Engineer: How does an antibody complement a patch of strands and loops where acidic side chains sit among arginines? The target is a DUF3237 domain-containing protein: MGRFTDKNGNKILAGTVLYDGDTTSDFILNDEYDNYDYIEVIYRPHPSLGQCSDKMITSKSARMHLSSAQTINGVTTIYRCQMDFEGKNVRLTGTSQAIGGASAGNEVTIYRVIGY

The starting antibody Fv is: VH: EVQLQESGPSLVKPSQTLSLTCSVTGDSISSKRWSWIRKFPGNKLEYMGYIDHRDETLYHPSLKSRISITRDTSKNQYYLQLNSVTTEDTATYYCASRVDFVWGAGTTVTVSS VL: DIVLTQSPATLSVTPGDSVSLSCRASQSIDFNLHWYQQKSHESPRLLIKYATTLESGIPSRFSGSGSGTDFTLSINSVETEDFGMYFCQQDDSSLQTFGGGTKLEIK

Structure prediction before any mutation:
């Protein structure tokens, strides 16, 4: 986990880890998501892609969308994951869609949820 | 496994208040959204509203002036109160968990003189 | 309000037939549509969540398709236990809504 520090080397933005794992399905947080001003999600859109992060302001939304795309041999695939937060509960669903081709369920892996 | 059970009167007179209880087992109600849904004669379903983990509620606009949803986390129960009922409130009432996709068995309430 | 329109209202079939039930939304709801079965004197039973995801324990003869505004529930080779009411439900908005239902009945 990366952190910012002040001019004296003290950490000035320290997150609280609410989930640490590797899931493609529903999961439970250690604490209620909206006890924090915002949530950061660390995820991998597909096993062949690198880790990413995204954020949700908890006073504005309880639903988060993660999406990414890759093109291999001329075929573009879109990976979508929707996360619904209800207290400690996270309902996770998504799709993998090759343009002009087949679709499948969720392939996005959630590694960490961090509250600030 | 989450289970929900409605309880309350099966008969209520017009102009009275309908009060129902949902008892929840297999999970705590403190961290989810808990819904009331009703099914009218003729199989029409209506989403009445929910209460969430912060005691915040959302109500169907047509019911907003006369509906109240509350909860008691120490009893693991949440409640429906519907004021000034008419015969058009005759329905089967369900409690439901949104995130679990689980419904109670339902309780039929008739509003008549 | 997001209006869900189910068609047909009634579908009469013989066991072994394959059928499709329609749900149309008045505006895009992305994939936030769920399908339920309800038999007489029972609570609704979830079949498909998020338009296409088969619920655990539901027979594979059930499938869902569609996104946006047009959704379909398909039953491949209807069995006698499948007769009853089918409802779609959206949760794209906090105020959820339901379709009017399709009755699947024996011919």
């Amino acid at each position: 986990m990366g952190r910012f520090t002040d001019k004296n080397g003290n950490k000035i933005l320290a997150g609280t880890v609410l989930y640490d794992g590797d899931t493609t399905s529903d999961f439970i947080l250690n604490d209620e998501y909206d006890n924090y001003d915002y949530i950061e999600v660390i995820y991998r859109p597909h096993p062949s892609l690198g880790q990413c992060s995204d954020k949700m302001i908890t006073s504005k939304s309880a639903r988060m969308h993660l999406s990414s795309a890759q093109t291999i041999n001329g075929v573009t695939t879109i990976y979508r994951c929707q996360m619904d937060f209800e207290g400690k509960n996270v309902r996770l669903t998504g799709t993998s869609q090759a343009i002009g081709g087949a679709s499948a369920g969720n392939e996005v892996t959630i590694y960490r949820v961090i509250g600030y | 496994e989450v289970q929900l059970q409605e309880s309350g009167p099966s008969l209520v007179k017009p102009s009275q208040t309908l009060s129902l209880t949902c008892s929840v087992t297999g999970d705590s109600i403190s961290s989810k959204r808990w819904s009331w849904i009703r099914k009218f004669p003729g199989n029409k379903l209506e989403y009445m509203g929910y209460i969430d983990h912060r005691d915040e509620t959302l109500y169907h606009p047509s019911l907003k002036s006369r509906i109240s949803i509350t909860r008691d986390t120490s009893k693991n129960q949440y409640y429906l109160q519907l004021n000034s009922v008419t015969t058009e409130d005759t329905a089967t009432y369900y409690c439901a968990s949104r995130v679990d996709f689980v419904w109670g068995a339902g309780t039929t309430v008739t509003v008549s003189s | 309000d997001i209006v869900l329109t189910q068609s047909p209202a009634t579908l009469s079939v013989t066991p072994g037939d394959s059928v499709s039930l329609s749900c149309r939304a008045s505006q895009s709801i992305d994939f936030n549509l769920h399908w339920y079965q309800q038999k007489s004197h029972e609570s609704p039973r979830l079949l498909i969540k998020y338009a296409t995801t088969l619920e655990s324990g539901i027979p594979s003869r059930f499938s869902g398709s569609g996104s946006g505004t047009d959704f379909t529930l398909s039953i491949n080779s209807v069995e006698t236990e499948d007769f009853g009411m089918y409802f779609c439900q959206q949760d794209d908005s906090s105020l959820q809504t339901f379709g009017g239902g399709t009755k699947l009945e024996i011919k």

Analyst: It has to accommodate both charges and make up for the water it displaces. All structures and binding effects here are computed, not measured, and may be mistaken. H: and L: mark the binder's heavy and light chains, target residues have no prefix, and numbering is sequential along each chain.

Engineer: Take H:S31G with H:D52R. The H:S31 backbone hydrogen-bonds to N89, while H:D52 has no consistent partner. Would this design lose grip?

Analyst: Yes, its predicted grip loosens greatly, and no reliable binding arrangement emerges. Glycine adds flexibility and arginine reverses a charge, so either might unsettle the loops.

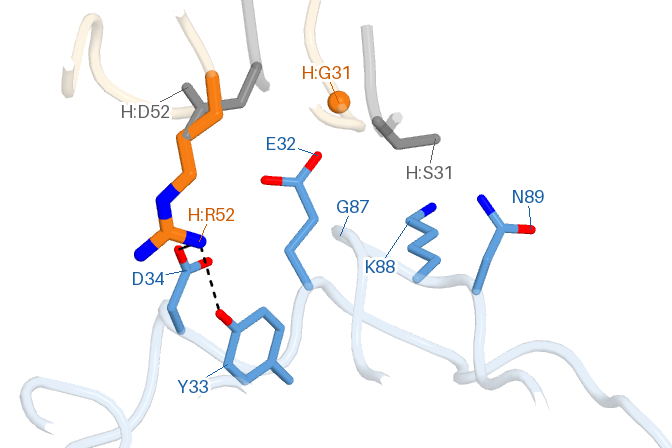
H:S31G and H:D52R near E32, Y33, D34, G87, K88 and N89, with old side chains gray, new ones orange and target residues blue. In every panel, a dashed line is a polar contact in that particular model; some don't hold up in repeat predictions, and the text doesn't count them.

Engineer: What is expected of H:D52R alone, replacing that unpartnered aspartate?

Analyst: Binding is likely much impaired relative to the running best, again without a dependable placement. This mutation is enough to harm the starting design, though the contacts don't reveal why.

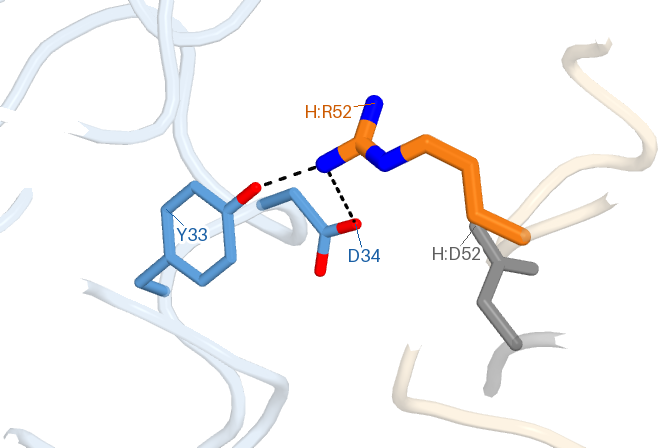
H:D52R beside target Y33 and D34.

Engineer: H:K32 rests against N89. H:R54 lies against D34, salt-bridges it, and hydrogen-bonds to its backbone and to N35. Predict engagement after H:K32Q with H:R54N.

Analyst: Probably weaker. H:Q32 only grazes E86 and N89, H:N54 offers just a hydrogen bond to D34, and H:F101 comes off R91. Removing positive charges near acidic residues plausibly hurts.

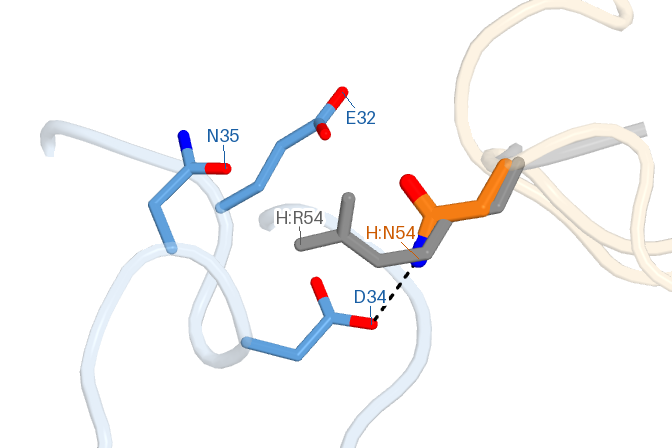
H:R54N beside target E32, D34 and N35.

Engineer: H:R33 meets E86 through packing and a backbone hydrogen bond. L:D91 salt-bridges R63 and R91, and its backbone bonds to R63. Is the binder worse after H:R33W with L:D91L?

Analyst: No, it is predicted to bind about the same, and the start remains the running best. H:W33 lies against E86, and L:L91 keeps the backbone bond. H:S31 now meets K88 and H:R98 escapes repulsion from R63, perhaps offsetting the lost salt bridges.

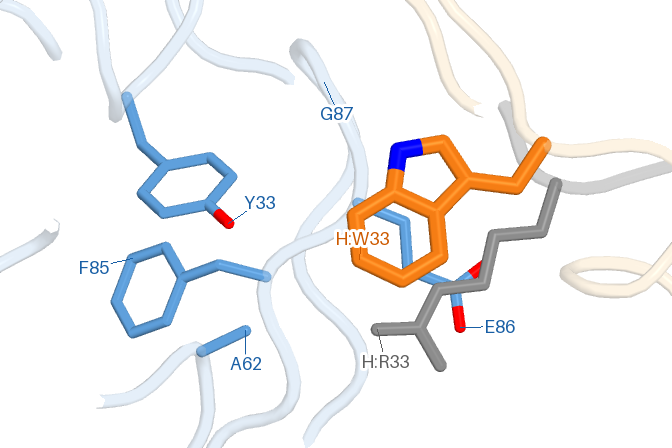
H:R33W among target Y33, A62, F85, E86 and G87.

Engineer: H:S30 grazes E32, and H:R98 leans on and salt-bridges E86, close to the like-charged R63. Would H:S30N with H:R98K lose grip?

Analyst: Yes, the modelled grip loosens sharply, leaving no trustworthy complex. Lysine preserves the charge, so arginine's shape may matter, but H:S30N could also be responsible.

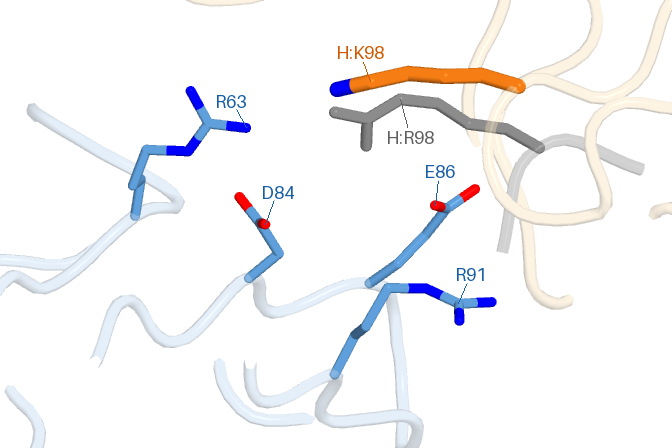
H:R98K among target R63, D84, E86 and R91.

Engineer: Report the expected outcome of H:R98F alone, replacing that partner of E86.

Analyst: Likely impaired against the running best. H:F98 only skims R91. H:V99 gains contact with E86, but it and H:F101 stop packing against R91, and H:K32 leaves N89. The arginine seems to help position its neighbours.

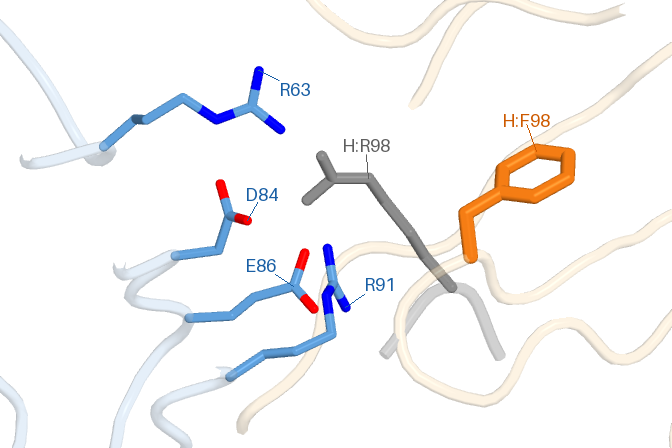
H:R98F among target R63, D84, E86 and R91.

Engineer: L:N32 hydrogen-bonds to Q82, while L:Y50 bonds to R91 and covers R91 and T93. What do L:N32T and L:Y50S mean for engagement?

Analyst: Probably weaker engagement. L:T32 scarcely reaches Q82, and L:S50 scarcely reaches T93. These small side chains seem too short to keep the bonds, and new packing at G94 and S103 apparently fails to compensate.

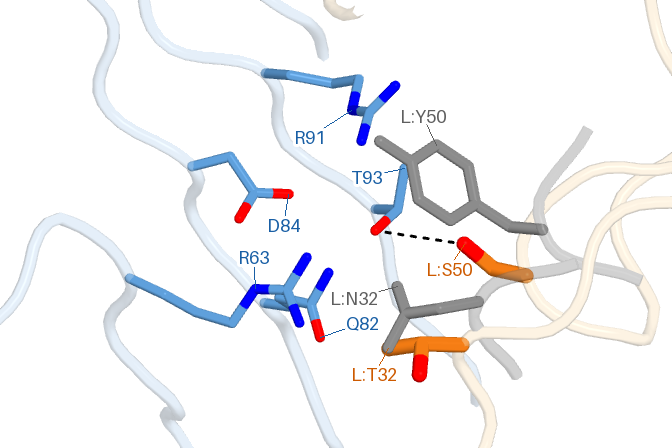
L:Y50S and L:N32T near target R63, Q82, D84, R91 and T93.

Engineer: H:V99 sits against R91 and makes a backbone hydrogen bond to it. Is the binder worse after H:V99W?

Analyst: No, it is predicted to bind better and becomes the running best. H:W99 keeps that bond and spreads across D84, E86, N89, V90 and R91. The broad indole probably covers this strand surface as valine cannot, outweighing losses that include the H:R98 salt bridge to E86.

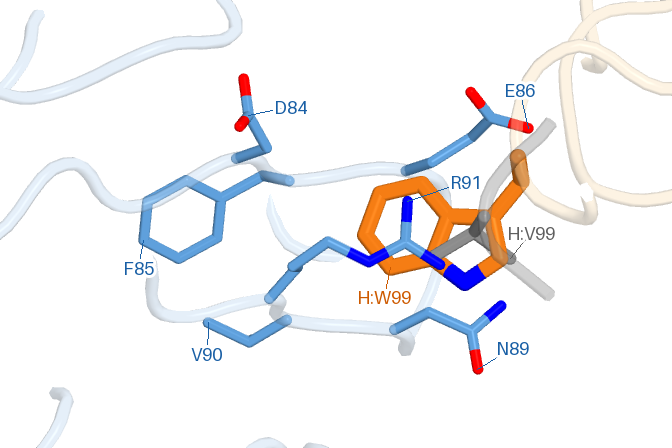
H:V99W among target D84, F85, E86, N89, V90 and R91.

Engineer: H:R54 still holds D34 by packing, charge and a hydrogen bond, and L:N32 bonds to Q82. Would adding H:R54K and L:N32Y loosen the grip?

Analyst: Yes, the computed grip loosens. Yet H:K54 salt-bridges D34 and bonds to N35, while L:Y32 keeps Q82 and leans on R63. The bond to the D34 backbone goes, as does H:K32 packing against E86, but salt bridges appear elsewhere, so the contacts give no clear explanation.

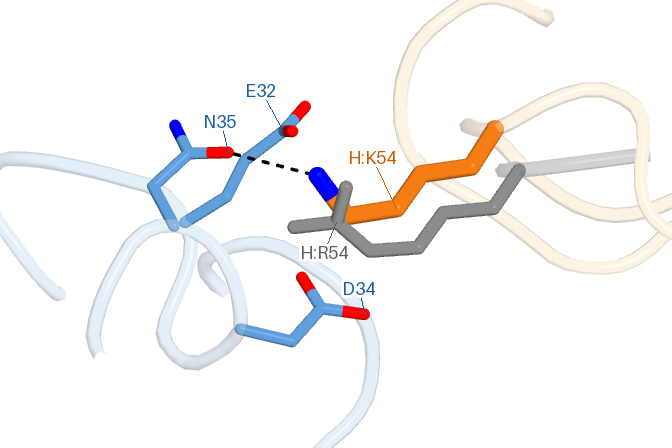
H:R54K beside target E32, D34 and N35.

Engineer: How should H:R54Q with H:F101D compare with the running best? They replace the same partner of D34 and a ring that just brushes R91.

Analyst: Binding is likely impaired. H:Q54 hydrogen-bonds to D34 without a salt bridge, and H:D101 finds no lasting partner. R91 loses its bond to L:Y50 and has the positive H:R98 nearby, so poorer polar pairing may be the cause.

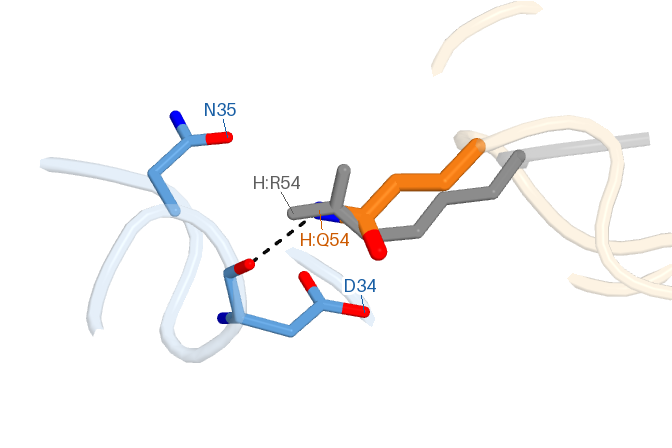
H:R54Q beside target D34 and N35.

Engineer: H:W99 spans the surface from D84 to R91, and L:D92 now only grazes R63. Predict engagement after H:W99D with L:D92Q.

Analyst: Probably far weaker. H:D99 salt-bridges R91 but gives up the broad packing and backbone bond, while L:Q92 still grazes R63. A charge pair seems a poor substitute for the ring, especially beside acidic D84 and E86.

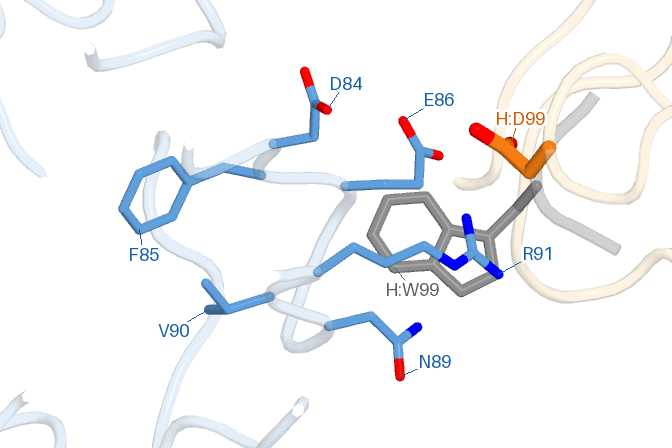
H:W99D among target D84, F85, E86, N89, V90 and R91.

Engineer: H:W99Q replaces the same tryptophan, and L:F31S replaces a ring resting on Q82 and T93. Together, do they make a worse binder?

Analyst: Yes, predicted binding is far worse, with no credible docked arrangement. Trading both aromatics for smaller polar groups probably removes too much packing, though their shares can't be separated.

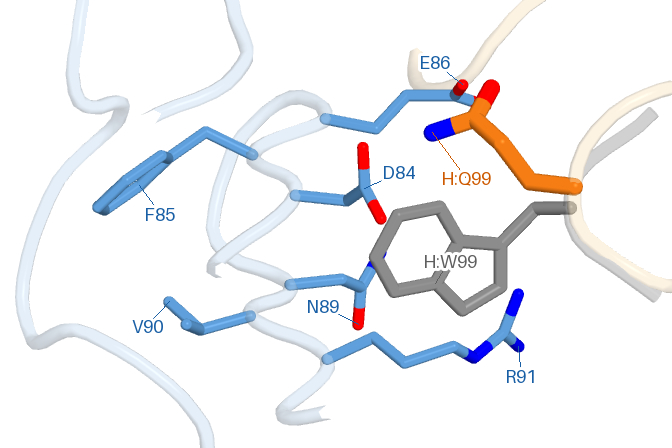
H:W99Q overlaid on the earlier design's pose, near target D84, F85, E86, N89, V90 and R91.

Engineer: H:D52 still lacks a regular partner, and L:F31 rests on Q82 and T93. Would H:D52R with L:F31I lose grip?

Analyst: No, the predicted grip tightens, and both mutations join H:W99 in the running best. H:R52 hydrogen-bonds to Y33 and takes over the D34 salt bridge from H:R54. L:I31 keeps the packing, and H:R33 gains a salt bridge to E86. Since H:D52R alone harms the start, context apparently matters: H:W99 or L:I31 may let the arginine reach the acidic loop. Neither new mutation earns sole credit.

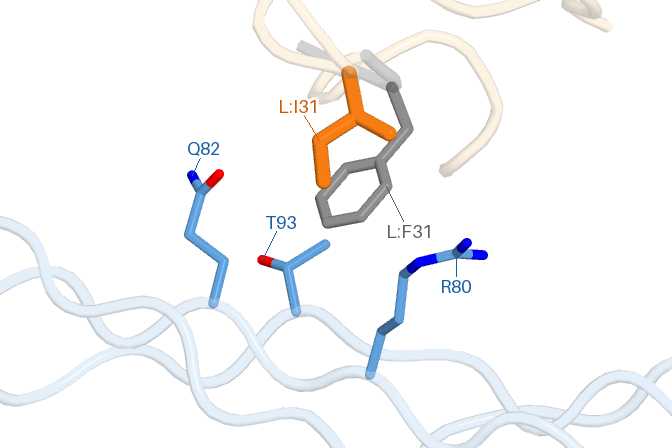
L:F31I beside target R80, Q82 and T93.

Engineer: H:W99 now covers D84, F85, E86, N89 and R91, keeping its backbone bond. Report the expected outcome of H:W99K.

Analyst: Likely severely impaired relative to the running best, with no convincing placement. This isolates the tryptophan, and suggests that a flexible cation cannot replace its flat surface, even with acids nearby.

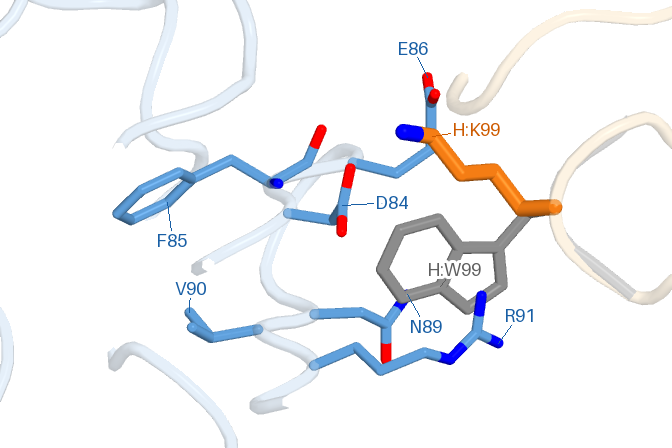
H:W99K overlaid on the earlier design's pose, near target D84, F85, E86, N89, V90 and R91.

Engineer: H:R33 holds E86 by packing, a backbone bond and a salt bridge, and H:W99 covers the same strand patch. What happens to engagement with H:R33W and H:W99F?

Analyst: It probably weakens greatly. H:W33 keeps all but the salt bridge, while H:F99 retains its backbone bond but covers only E86 and R91. L:Y50 also loses its bond to R91. Both lost charge and a smaller ring may contribute.

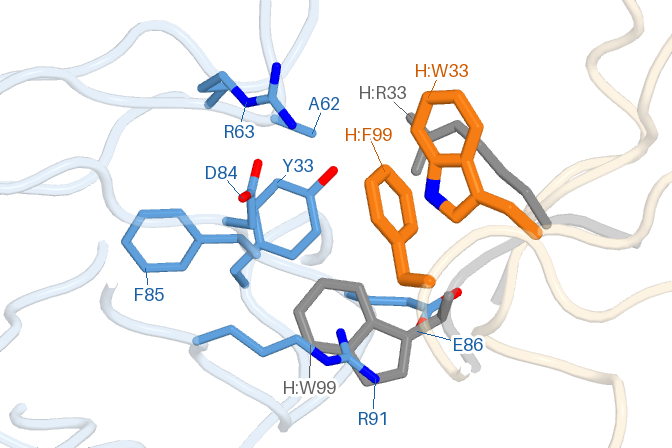
H:W99F and H:R33W near target Y33, A62, R63, D84, F85, E86 and R91.

Engineer: Pair H:R33W, at that partner of E86, with H:F101Y, where the ring skims R91. Is this binder worse than the running best?

Analyst: Yes, it is expected to bind far worse. H:W33 lies against A62 and E86 with its backbone bond intact, and H:Y101 still skims R91. The missing salt bridge is a plausible cause, since the starting design, which tolerates H:R33W alongside L:D91L, has none there to lose. H:F101Y may contribute too.

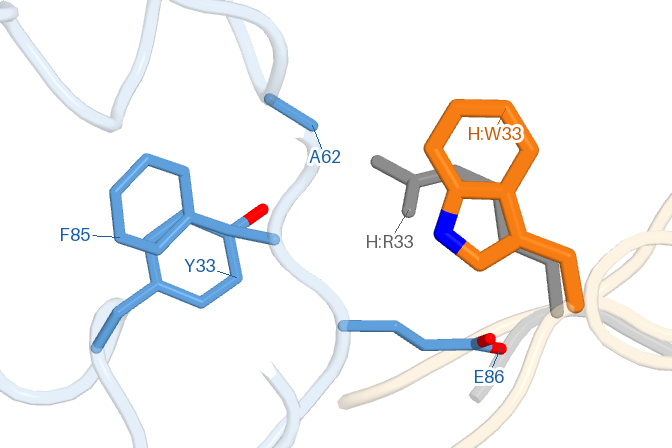
H:R33W among target Y33, A62, F85 and E86.

Engineer: H:H53 hydrogen-bonds to E32, and L:I31 sits against Q82 and T93. Would H:H53L with L:I31L lose grip?

Analyst: Yes, the modelled grip loosens. H:L53 rests against D34, and L:L31 keeps only T93. Leucine's side chain cannot hydrogen-bond as histidine's does, and it branches differently from isoleucine, so either loss may count.

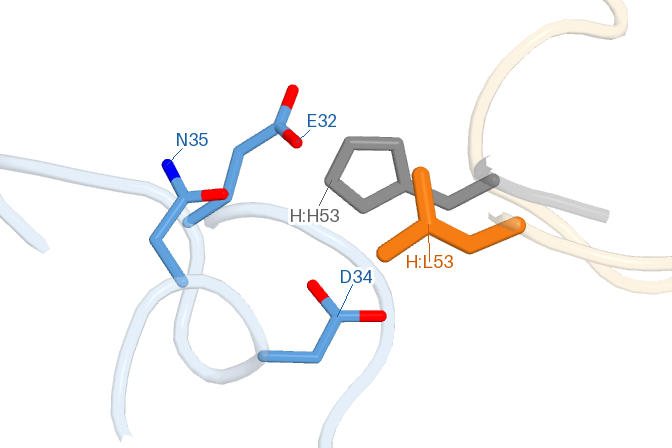
H:H53L beside target E32, D34 and N35.

Engineer: H:H53 bonds to E32, while L:Y50 bonds to R91 and covers R91 and T93. What is expected of H:H53Y with L:Y50D?

Analyst: Binding is likely impaired against the running best. H:Y53 lies across E32, D34, E86 and G87, bonding to D34 and the G87 backbone, and its neighbouring arginines gain salt bridges. L:D50 touches and bonds to T93 but leaves R91. Losing the ring against R91 may outweigh those gains, though neither mutation is isolated.

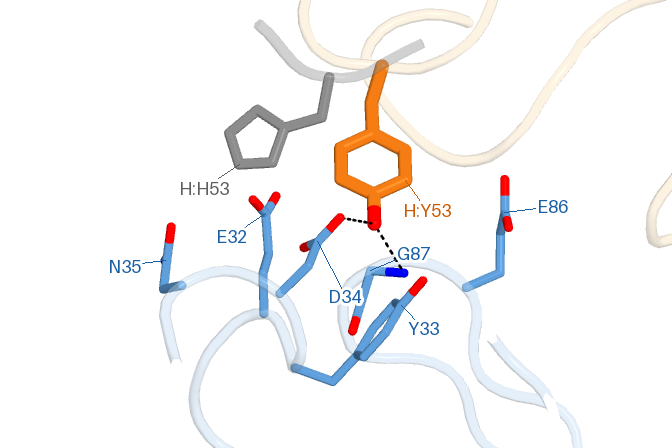
H:H53Y among target E32, Y33, D34, N35, E86 and G87.

Engineer: Which design is best overall?

Analyst: The one carrying H:V99W, H:D52R and L:F31I, which has a confidently modelled interface and is predicted to bind far better than the start: VH: EVQLQESGPSLVKPSQTLSLTCSVTGDSISSKRWSWIRKFPGNKLEYMGYIRHRDETLYHPSLKSRISITRDTSKNQYYLQLNSVTTEDTATYYCASRWDFVWGAGTTVTVSS VL: DIVLTQSPATLSVTPGDSVSLSCRASQSIDINLHWYQQKSHESPRLLIKYATTLESGIPSRFSGSGSGTDFTLSINSVETEDFGMYFCQQDDSSLQTFGGGTKLEIK

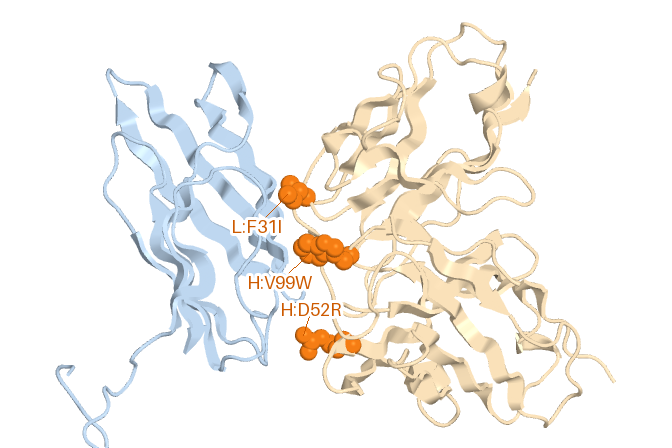
The whole final complex, with the target pale blue, the binder pale orange and side chains that differ from the start as orange spheres.

Engineer: What does this target want from a binder?

Analyst: Most clearly, the predictions favor a broad aromatic, H:W99, across the strand surface from D84 to R91. Around it they favor positive side chains and hydrogen-bonding groups facing the acids: H:R33 at E86, H:R52 and H:R54 around D34, and H:H53 at E32. H:R52 is favored only in the company of H:W99 and L:I31.

On the light chain they favor branched, nonpolar L:I31 against Q82 and T93, the L:N32 amide at R63 and Q82, and the ring and hydroxyl of L:Y50 at R91. L:D91 pairs with R63, though its charge may be dispensable. Most of these preferences rest on paired mutations and are less certain than the tryptophan.

The predictions disfavor small, polar or charged replacements for H:W99, shortening L:Y50, replacing H:R54 or H:R98, and removing H:R33 once it pairs with E86. They also caution against assuming that lysine can stand in for arginine, or that added contacts make up for lost ones.